# Reading a nanobody interface with Helicobacter ClpS

The target, ATP-dependent Clp protease adapter protein ClpS from Helicobacter: MPKQNQIENATETLEKLQEPIRYKVILLNDDYTTQDFVIEILQKVFHKGFEESLNLMLQIHHNGRGMCGIYPYDIAETKAMQVRKMAKEKQFPLRAILEKI

The starting binder, a 120-residue nanobody: DVQLVESGGGLVQAGGSLRLSCAASGFTFSDYDMYWGRQAPGKGREWVSGISGRTGLAAYASSVKGRFTISRDNAKNTLYLQMNNLKPEDTALYYCAKAGRRLGPEDDYWGQGTQVTVSS

A model of the two together, with the target as the first chain:
């Protein structure tokens, strides 16, 4: 795509003039992961208080997804990996994905 | 059997207020999170507000935050939604729901709903 090269060049220029690119860490709902486990994840991995964790868990439940935090790539990927590891240990299919800001 | 019976809907002019009630039976009300959803004509279901059975803490969709207040009375097995500063876009069938324990909505139970119509 000709637009690909122009977009890539403009993005690199902006990165030189701006803060490092940040990523949203997003949890997706499913019909098997328990709500209590998601609250635990939000408290332990994303350091949210109980009230904020409950609010966000309800948003994930009803909207299908919820944004857990915004971080530079290495931190965002580390948190997503921790979520996947904890979910795997409990045999839950909980998904964590990253989206650029 | 689980039953959820909504009431308090009706016709109201924009800027007005309504209070919805949901009488619950057939389960231990205080053990379950409860929520309100709504469905406008020709649209999918939209989550409005939820409240924890364990703590009474509430959460809101951005479209209603600051205007709607969810509450519960565990002694009366009743869920409430106070709706203030109503707008025509709030027109919908409002339903009460008992949340299941899973992250997705598969095990949720819904009532039949109460109609809210907001005129300009």
């Amino acid at each position: 795509m000709p637009k690909q090269n122009q977009i890539e060049n403009a993005t690199e220029t902006l990165e030189k003039l701006q803060e490092p690119i940040r990523y949203k860490v997003i949890l997706l709902n499913d019909d098997y992961t328990t709500q209590d486990f998601v609250i635990e994840i939000l408290q332990k991995v994303f350091h949210k208080g109980f009230e904020e964790s409950l609010n966000l868990m309800l948003q994930i439940h009803h909207n299908g997804r919820g944004m857990c935090g915004i971080y530079p790539y290495d931190i965002a990927e580390t948190k997503a990996m921790q979520v996947r590891k904890m979910a795997k240990e409990k045999q839950f299919p909980l998904r964590a994905i990253l989206e650029k800001i | 059997d689980v039953q959820l019976v909504e009431s308090g809907g009706g016709l109201v002019q924009a800027g007005g207020s309504l209070r919805l009630s949901c009488a619950a039976s057939g389960f231990t009300f205080s053990d379950y999170d409860m929520y309100w959803g709504r469905q406008a004509p020709g649209k999918g279901r939209e989550w409005v507000s939820g409240i924890s059975g364990r703590t009474g803490l509430a959460a809101y969709a951005s479209s209603v935050k600051g205007r709607f207040t969810i509450s519960r009375d565990n002694a009366k097995n009743t869920l409430y939604l106070q709706m203030n500063n109503l707008k025509p876009e709030d027109t919908a069938l409002y339903y009460c729901a008992k949340a299941g324990r899973r992250l997705g909505p598969e095990d949720d139970y819904w009532g039949q709903g109460t109609q809210v119509t907001v005129s300009s």

The site combines a target loop, N29 to T34, with helical residues including Q35, F50, L54, L58, H61 and H62. The binder's CDR3 runs along the loop, CDR2 rests against target F50, and framework W47 meets target L58 and H62. Numbering is sequential along each chain, not by an antibody scheme.

All structures and outcomes here are computed rather than measured, and may be mistaken. Each round is compared with the baseline, the best design so far, which changes only when a variant improves on it.

## 1. Position 58

What is the expected affinity change for A to G at position 58?

None to speak of. Neither residue keeps steady contact with the target from this CDR2 position, and the baseline stands.

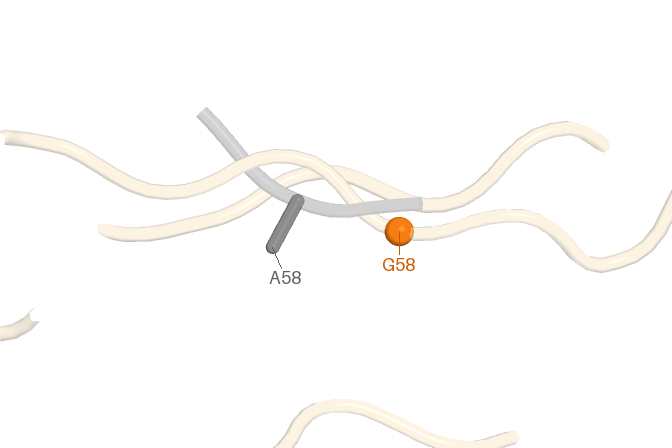
A to G at position 58, with no target residue near enough to draw; close-ups show old side chains in gray, new ones in orange and target residues in blue. In every panel, a dashed line is a polar contact in that particular model; the text counts only contacts that most of the models share.

## 2. Positions 102 and 104

What's the binding verdict on R to G at position 102 with G to S at position 104?

Unfavorable: much weaker predicted binding. In the baseline, R102 lies against target D31, Y32 and T34, while G104 forms a backbone-to-backbone hydrogen bond with target D30. The variant cannot be placed reliably, and the two effects cannot be separated here.

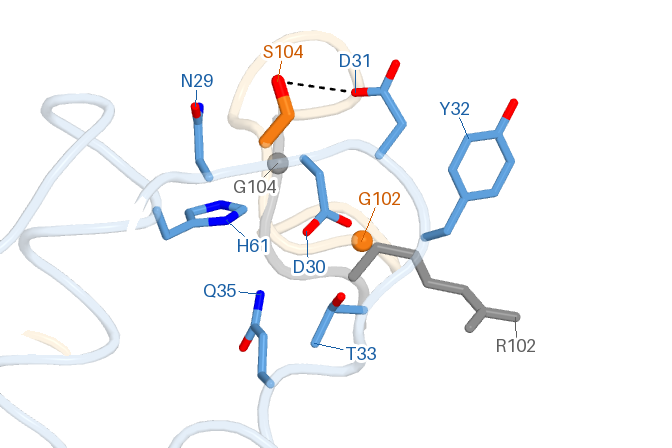
R to G at position 102 and G to S at position 104, beside target N29 to T33, Q35 and H61.

## 3. Position 100

With G to A at position 100, would you call the result a stronger or weaker binder?

Far weaker, by prediction. The backbone of G100 hydrogen-bonds to target Q35, and the alanine variant has no dependable pose. Glycine may permit a CDR3 shape that even a methyl group disrupts.

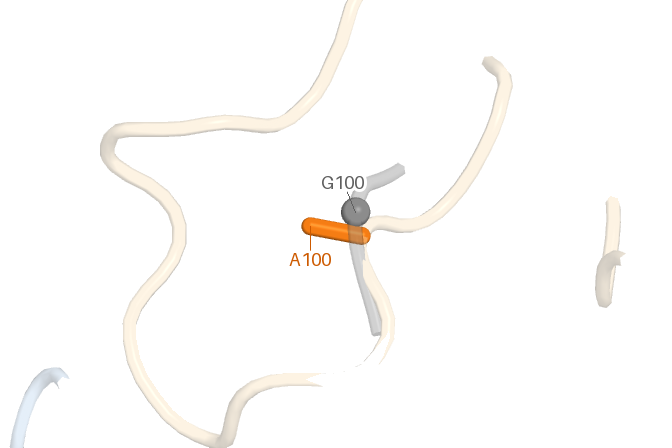
G to A at position 100, with no target residue close enough to show.

## 4. Position 103

Is L to F at position 103 deleterious to binding?

Yes, severely so in the model. L103 nestles among target N29, T33, V38 and I60, and its backbone hydrogen-bonds to target T33 and H61. With phenylalanine the binding mode is uncertain; the rigid ring probably does not fit this pocket.

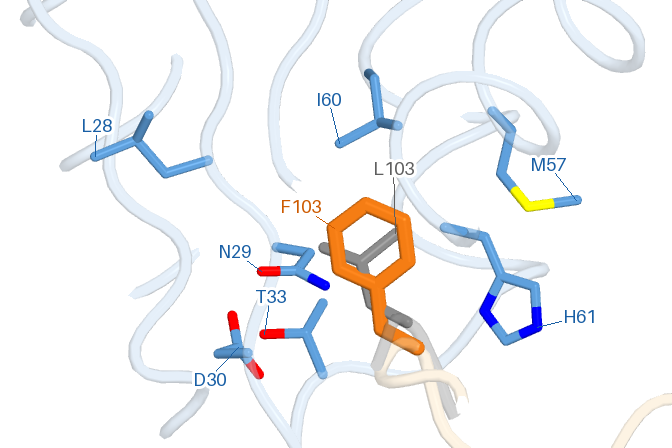
L to F at position 103, among target L28, N29, T33, M57 and I60.

## 5. Positions 33 and 58

Does binding survive D to I at position 33, together with A to G at position 58?

Yes, and it is predicted to improve. In CDR1, D33 only grazes target Q35, whereas I33 packs against target L54. G58 merely brushes the target. Elsewhere, binder S52, A59 and D108 gain packing against target F50, L54 and H61, respectively.

Since G58 alone is neutral in round 1, the gain likely comes from exchanging a charge for a hydrophobic side chain beside a nonpolar helix face. Both replacements enter the baseline.

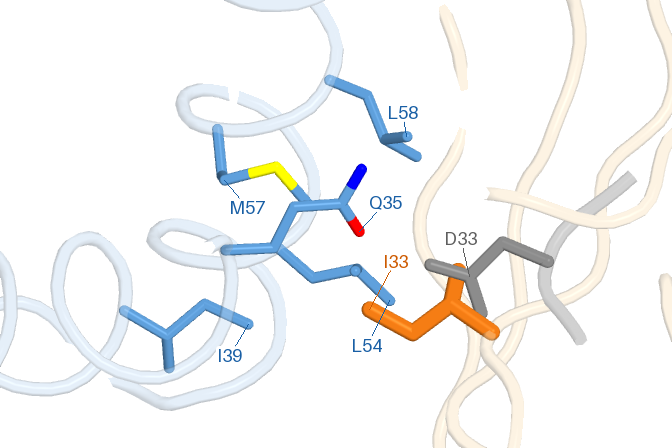
D to I at position 33, near target Q35, I39, L54, M57 and L58.

## 6. Positions 50 and 108

Is G to L at position 50 with D to K at position 108 a gain, a loss or neutral for binding?

A large predicted loss. G50 just reaches target L54 and L58, while D108 rests against target H61 and hydrogen-bonds to it. No trustworthy pose emerges for the variant. Leucine might crowd the helix, lysine might break the histidine contact, or both.

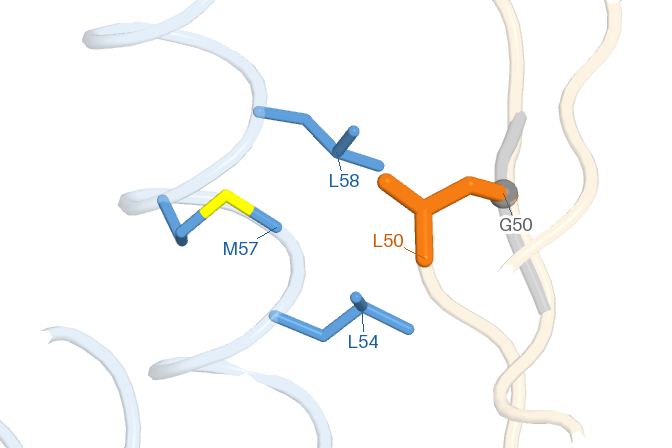
G to L at position 50, laid onto the earlier design's pose beside target L54, M57 and L58.

## 7. Positions 33 and 54

What affinity change is expected from I to W at position 33 with R to K at position 54?

A decrease. W33 extends beyond target L54 to touch I39, M57 and L58 as well, but K54 loses the salt bridge that R54 makes with target D36. Binder S52 also leaves target F50, and binder R101 loses its backbone bond to target Q35. Either replacement could be responsible.

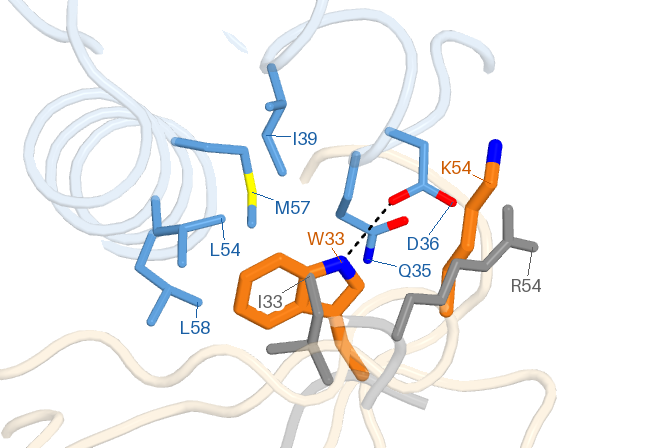
I to W at position 33 and R to K at position 54, with target D36, I39, L54, M57 and L58.

## 8. Position 103

What's the verdict on L to F at position 103, now that the baseline carries I33 and G58?

Unfavorable: computed binding is far weaker. Here L103 also touches target M57, and the phenylalanine variant again lacks a reliable pose. The same result in two backgrounds suggests a pocket that is selective about shape.

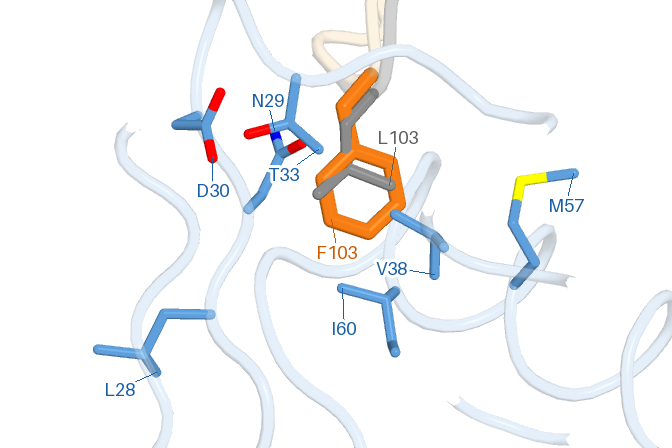
L to F at position 103, surrounded by target L28, T33, V38, M57 and I60.

## 9. Position 55

Would T to L at position 55 make a stronger or weaker binder?

Neither; predicted binding is comparable. T55 leans on target F50, while L55 has no lasting contact. That touch seems dispensable, perhaps because binder S52 and L57 also meet the ring. The baseline keeps T55.

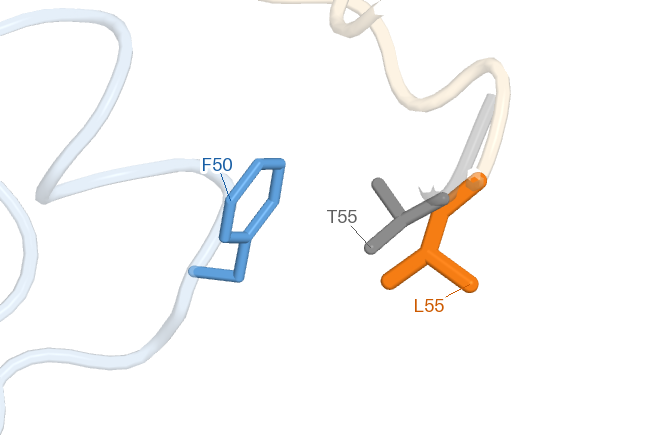
T to L at position 55, near target F50.

## 10. Positions 57 and 108

Is L to F at position 57, paired with D to G at position 108, deleterious to binding?

Yes, the prediction is strongly deleterious. In the baseline, L57 contacts target F50 and D108 hydrogen-bonds to target H61; the variant's placement is unresolved. This round and round 6 both remove D108, which hints at its importance, but neither isolates it.

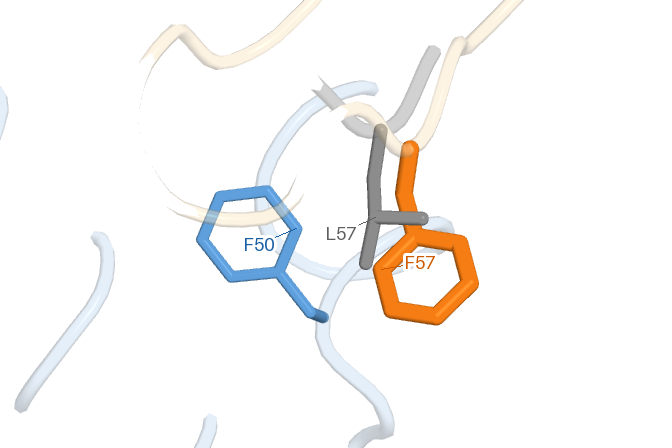
L to F at position 57, beside target F50.

## 11. Position 33

Does binding survive I to F at position 33 intact?

No, it is predicted to weaken sharply. I33 sits against target L54, but F33 yields no credible pose to compare. A branched aliphatic side chain may fit better than a ring, though size alone cannot explain why round 7's tryptophan variant suffers less.

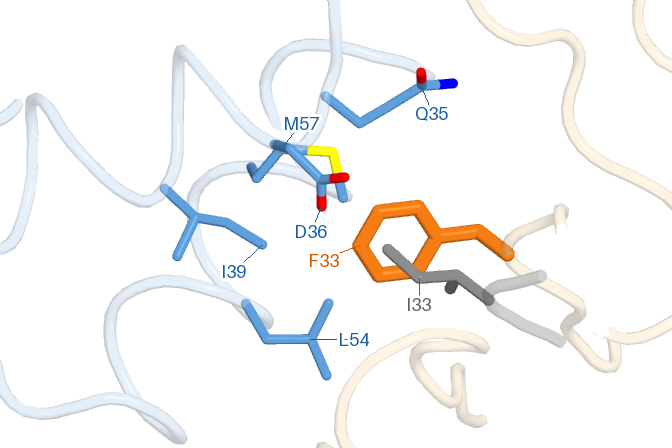
I to F at position 33, with target Q35, D36, I39, L54 and M57.

## 12. Position 102

Would you label R to G at position 102 a gain, a loss or neutral?

A loss in modelled binding. G102 retains the backbone hydrogen bond to target Q35 but gives up arginine's packing along target D31, Y32 and T34 and its bond to the Y32 backbone. Binder R101 also loses its bond to target Q35. The long side chain appears to brace CDR3, and the steeper fall in round 2, on an earlier baseline, suggests that S104 adds a cost.

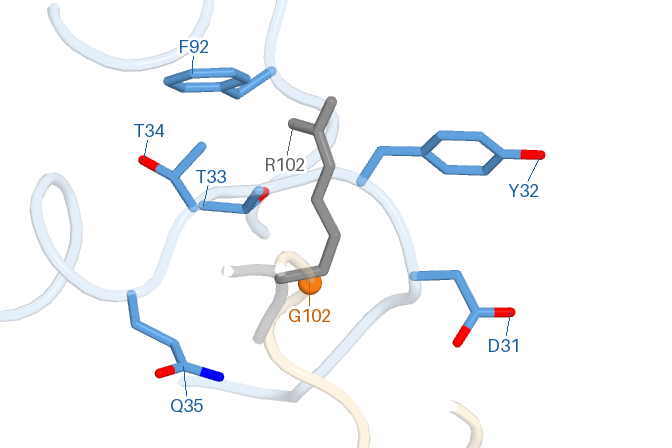
R to G at position 102, alongside target D31 to Q35 and F92.

## 13. Position 106

What is the expected affinity change for E to R at position 106?

An increase. E106 holds a negative charge near the equally negative target D31, whereas R106 packs against that aspartate and forms a salt bridge. Relief of the repulsion plausibly explains the gain, and R106 joins the baseline.

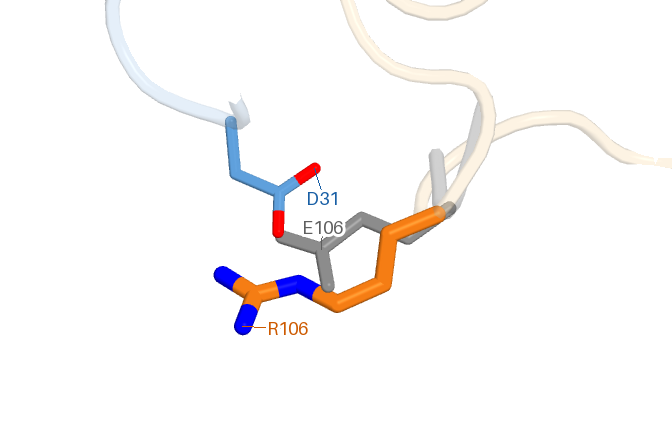
E to R at position 106, next to target D31.

## 14. Position 106

What's the binding verdict on R to S at position 106?

Indifferent: no real change is predicted. S106 trades the salt bridge for a hydrogen bond to target D31, and binder Y35 loses contact with target H62. Removing glutamate therefore seems to matter more than adding a positive charge. R106 stays.

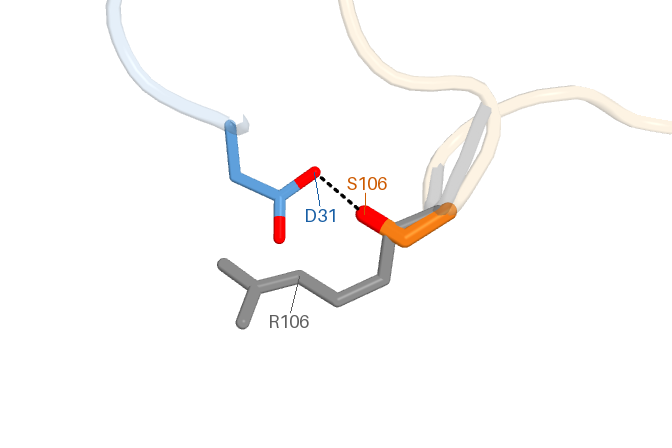
R to S at position 106, next to target D31.

## 15. Position 57

After L to V at position 57, would you call the binder stronger or weaker?

Stronger, in the model. L57 touches target F50, while V57 contacts both F50 and E51. The shorter, branched side chain may sit more snugly against the helix. V57 is carried into the baseline.

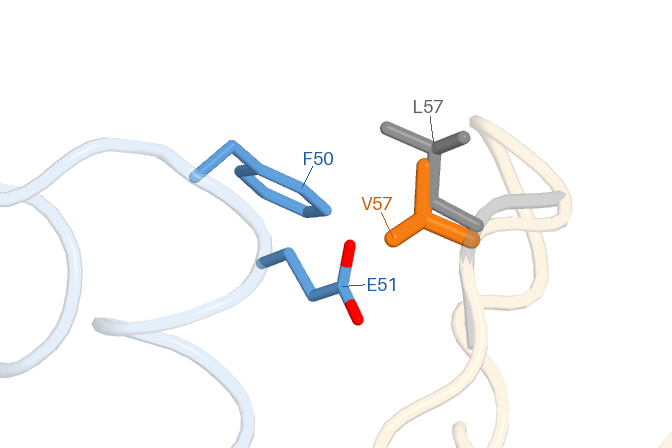
L to V at position 57, with target F50 and E51.

## 16. Position 50

Is G to V at position 50 deleterious to binding?

No, it is predicted to be neutral. G50 scarcely meets target L58, whereas V50 packs against target L54 and L58. Binder Y35 shifts from target H62 to L58, binder R45 and W110 reach H62, and binder T55 leaves target F50. These changes may cancel out, and the baseline keeps G50.

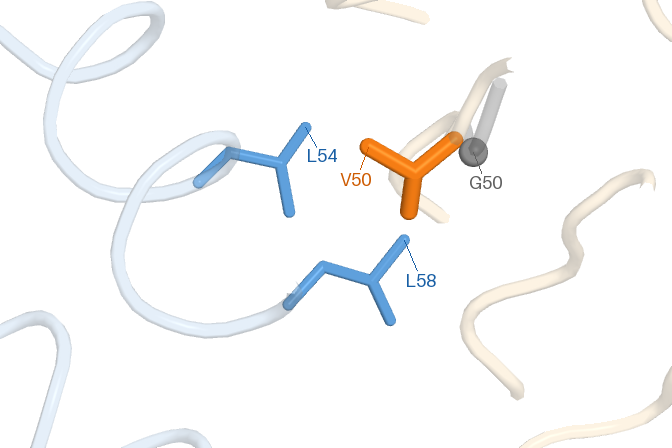
G to V at position 50, facing target L54 and L58.

## 17. Positions 102 and 105

Does binding stay intact with R to S at position 102 and P to T at position 105?

No, computed binding weakens. S102 still touches target D31 but loses target Y32, T34 and a backbone bond to H61. T105 rests on target H61, as proline does. Round 12 makes the missing arginine a plausible cause, although T105 could contribute.

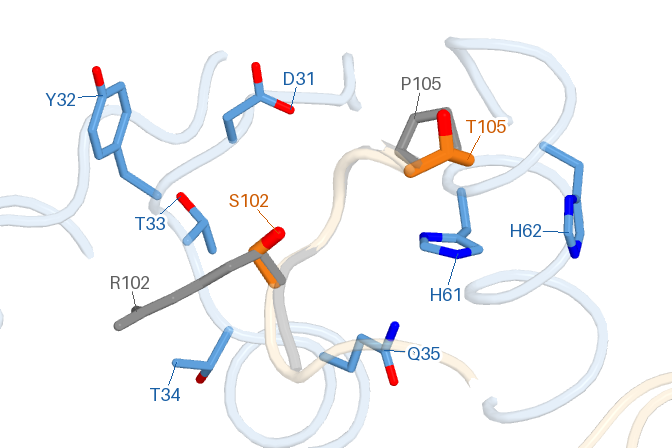
R to S at position 102 and P to T at position 105, with target D31 to Q35, H61 and H62.

## What this target wants from a binder

The best design overall comes from round 15: DVQLVESGGGLVQAGGSLRLSCAASGFTFSDYIMYWGRQAPGKGREWVSGISGRTGVGAYASSVKGRFTISRDNAKNTLYLQMNNLKPEDTALYYCAKAGRRLGPRDDYWGQGTQVTVSS

It carries I33, V57, G58 and R106, and its predicted binding is far better than the starting design's.

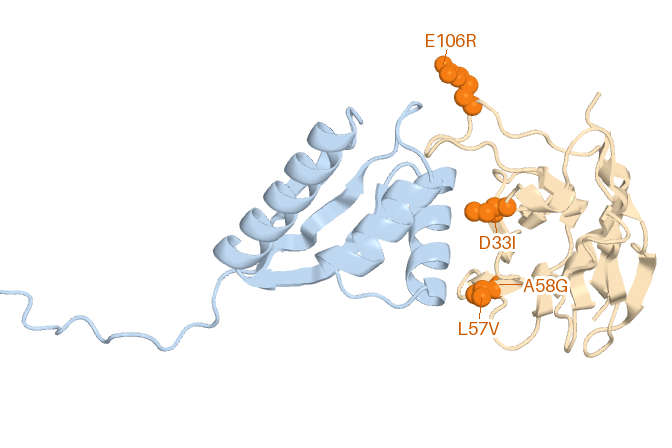
The final complex, with the target in pale blue, the binder in pale orange and side chains that differ from the start as orange spheres.

The predictions favor a CDR3 whose backbone hydrogen-bonds to target D30, T33 and Q35. Within it, they favor glycine at 100, a long arginine at 102 and leucine in the pocket at 103. Position 106 does well with arginine or serine facing target D31. Keeping binder G104 and D108 looks prudent, though neither is replaced alone.

Along the helices, the predictions favor modest aliphatic side chains: isoleucine at 33 against target L54, and valine at 57 against target F50 and E51. Binder W47 covers target L58 and H62 but is untested. Binder positions 50, 55 and 58 tolerate valine, leucine and glycine, respectively.

The choices to avoid in the binder are acidic residues at 33 and 106, phenylalanine at 33 or 103, alanine at 100 and a very short side chain at 102.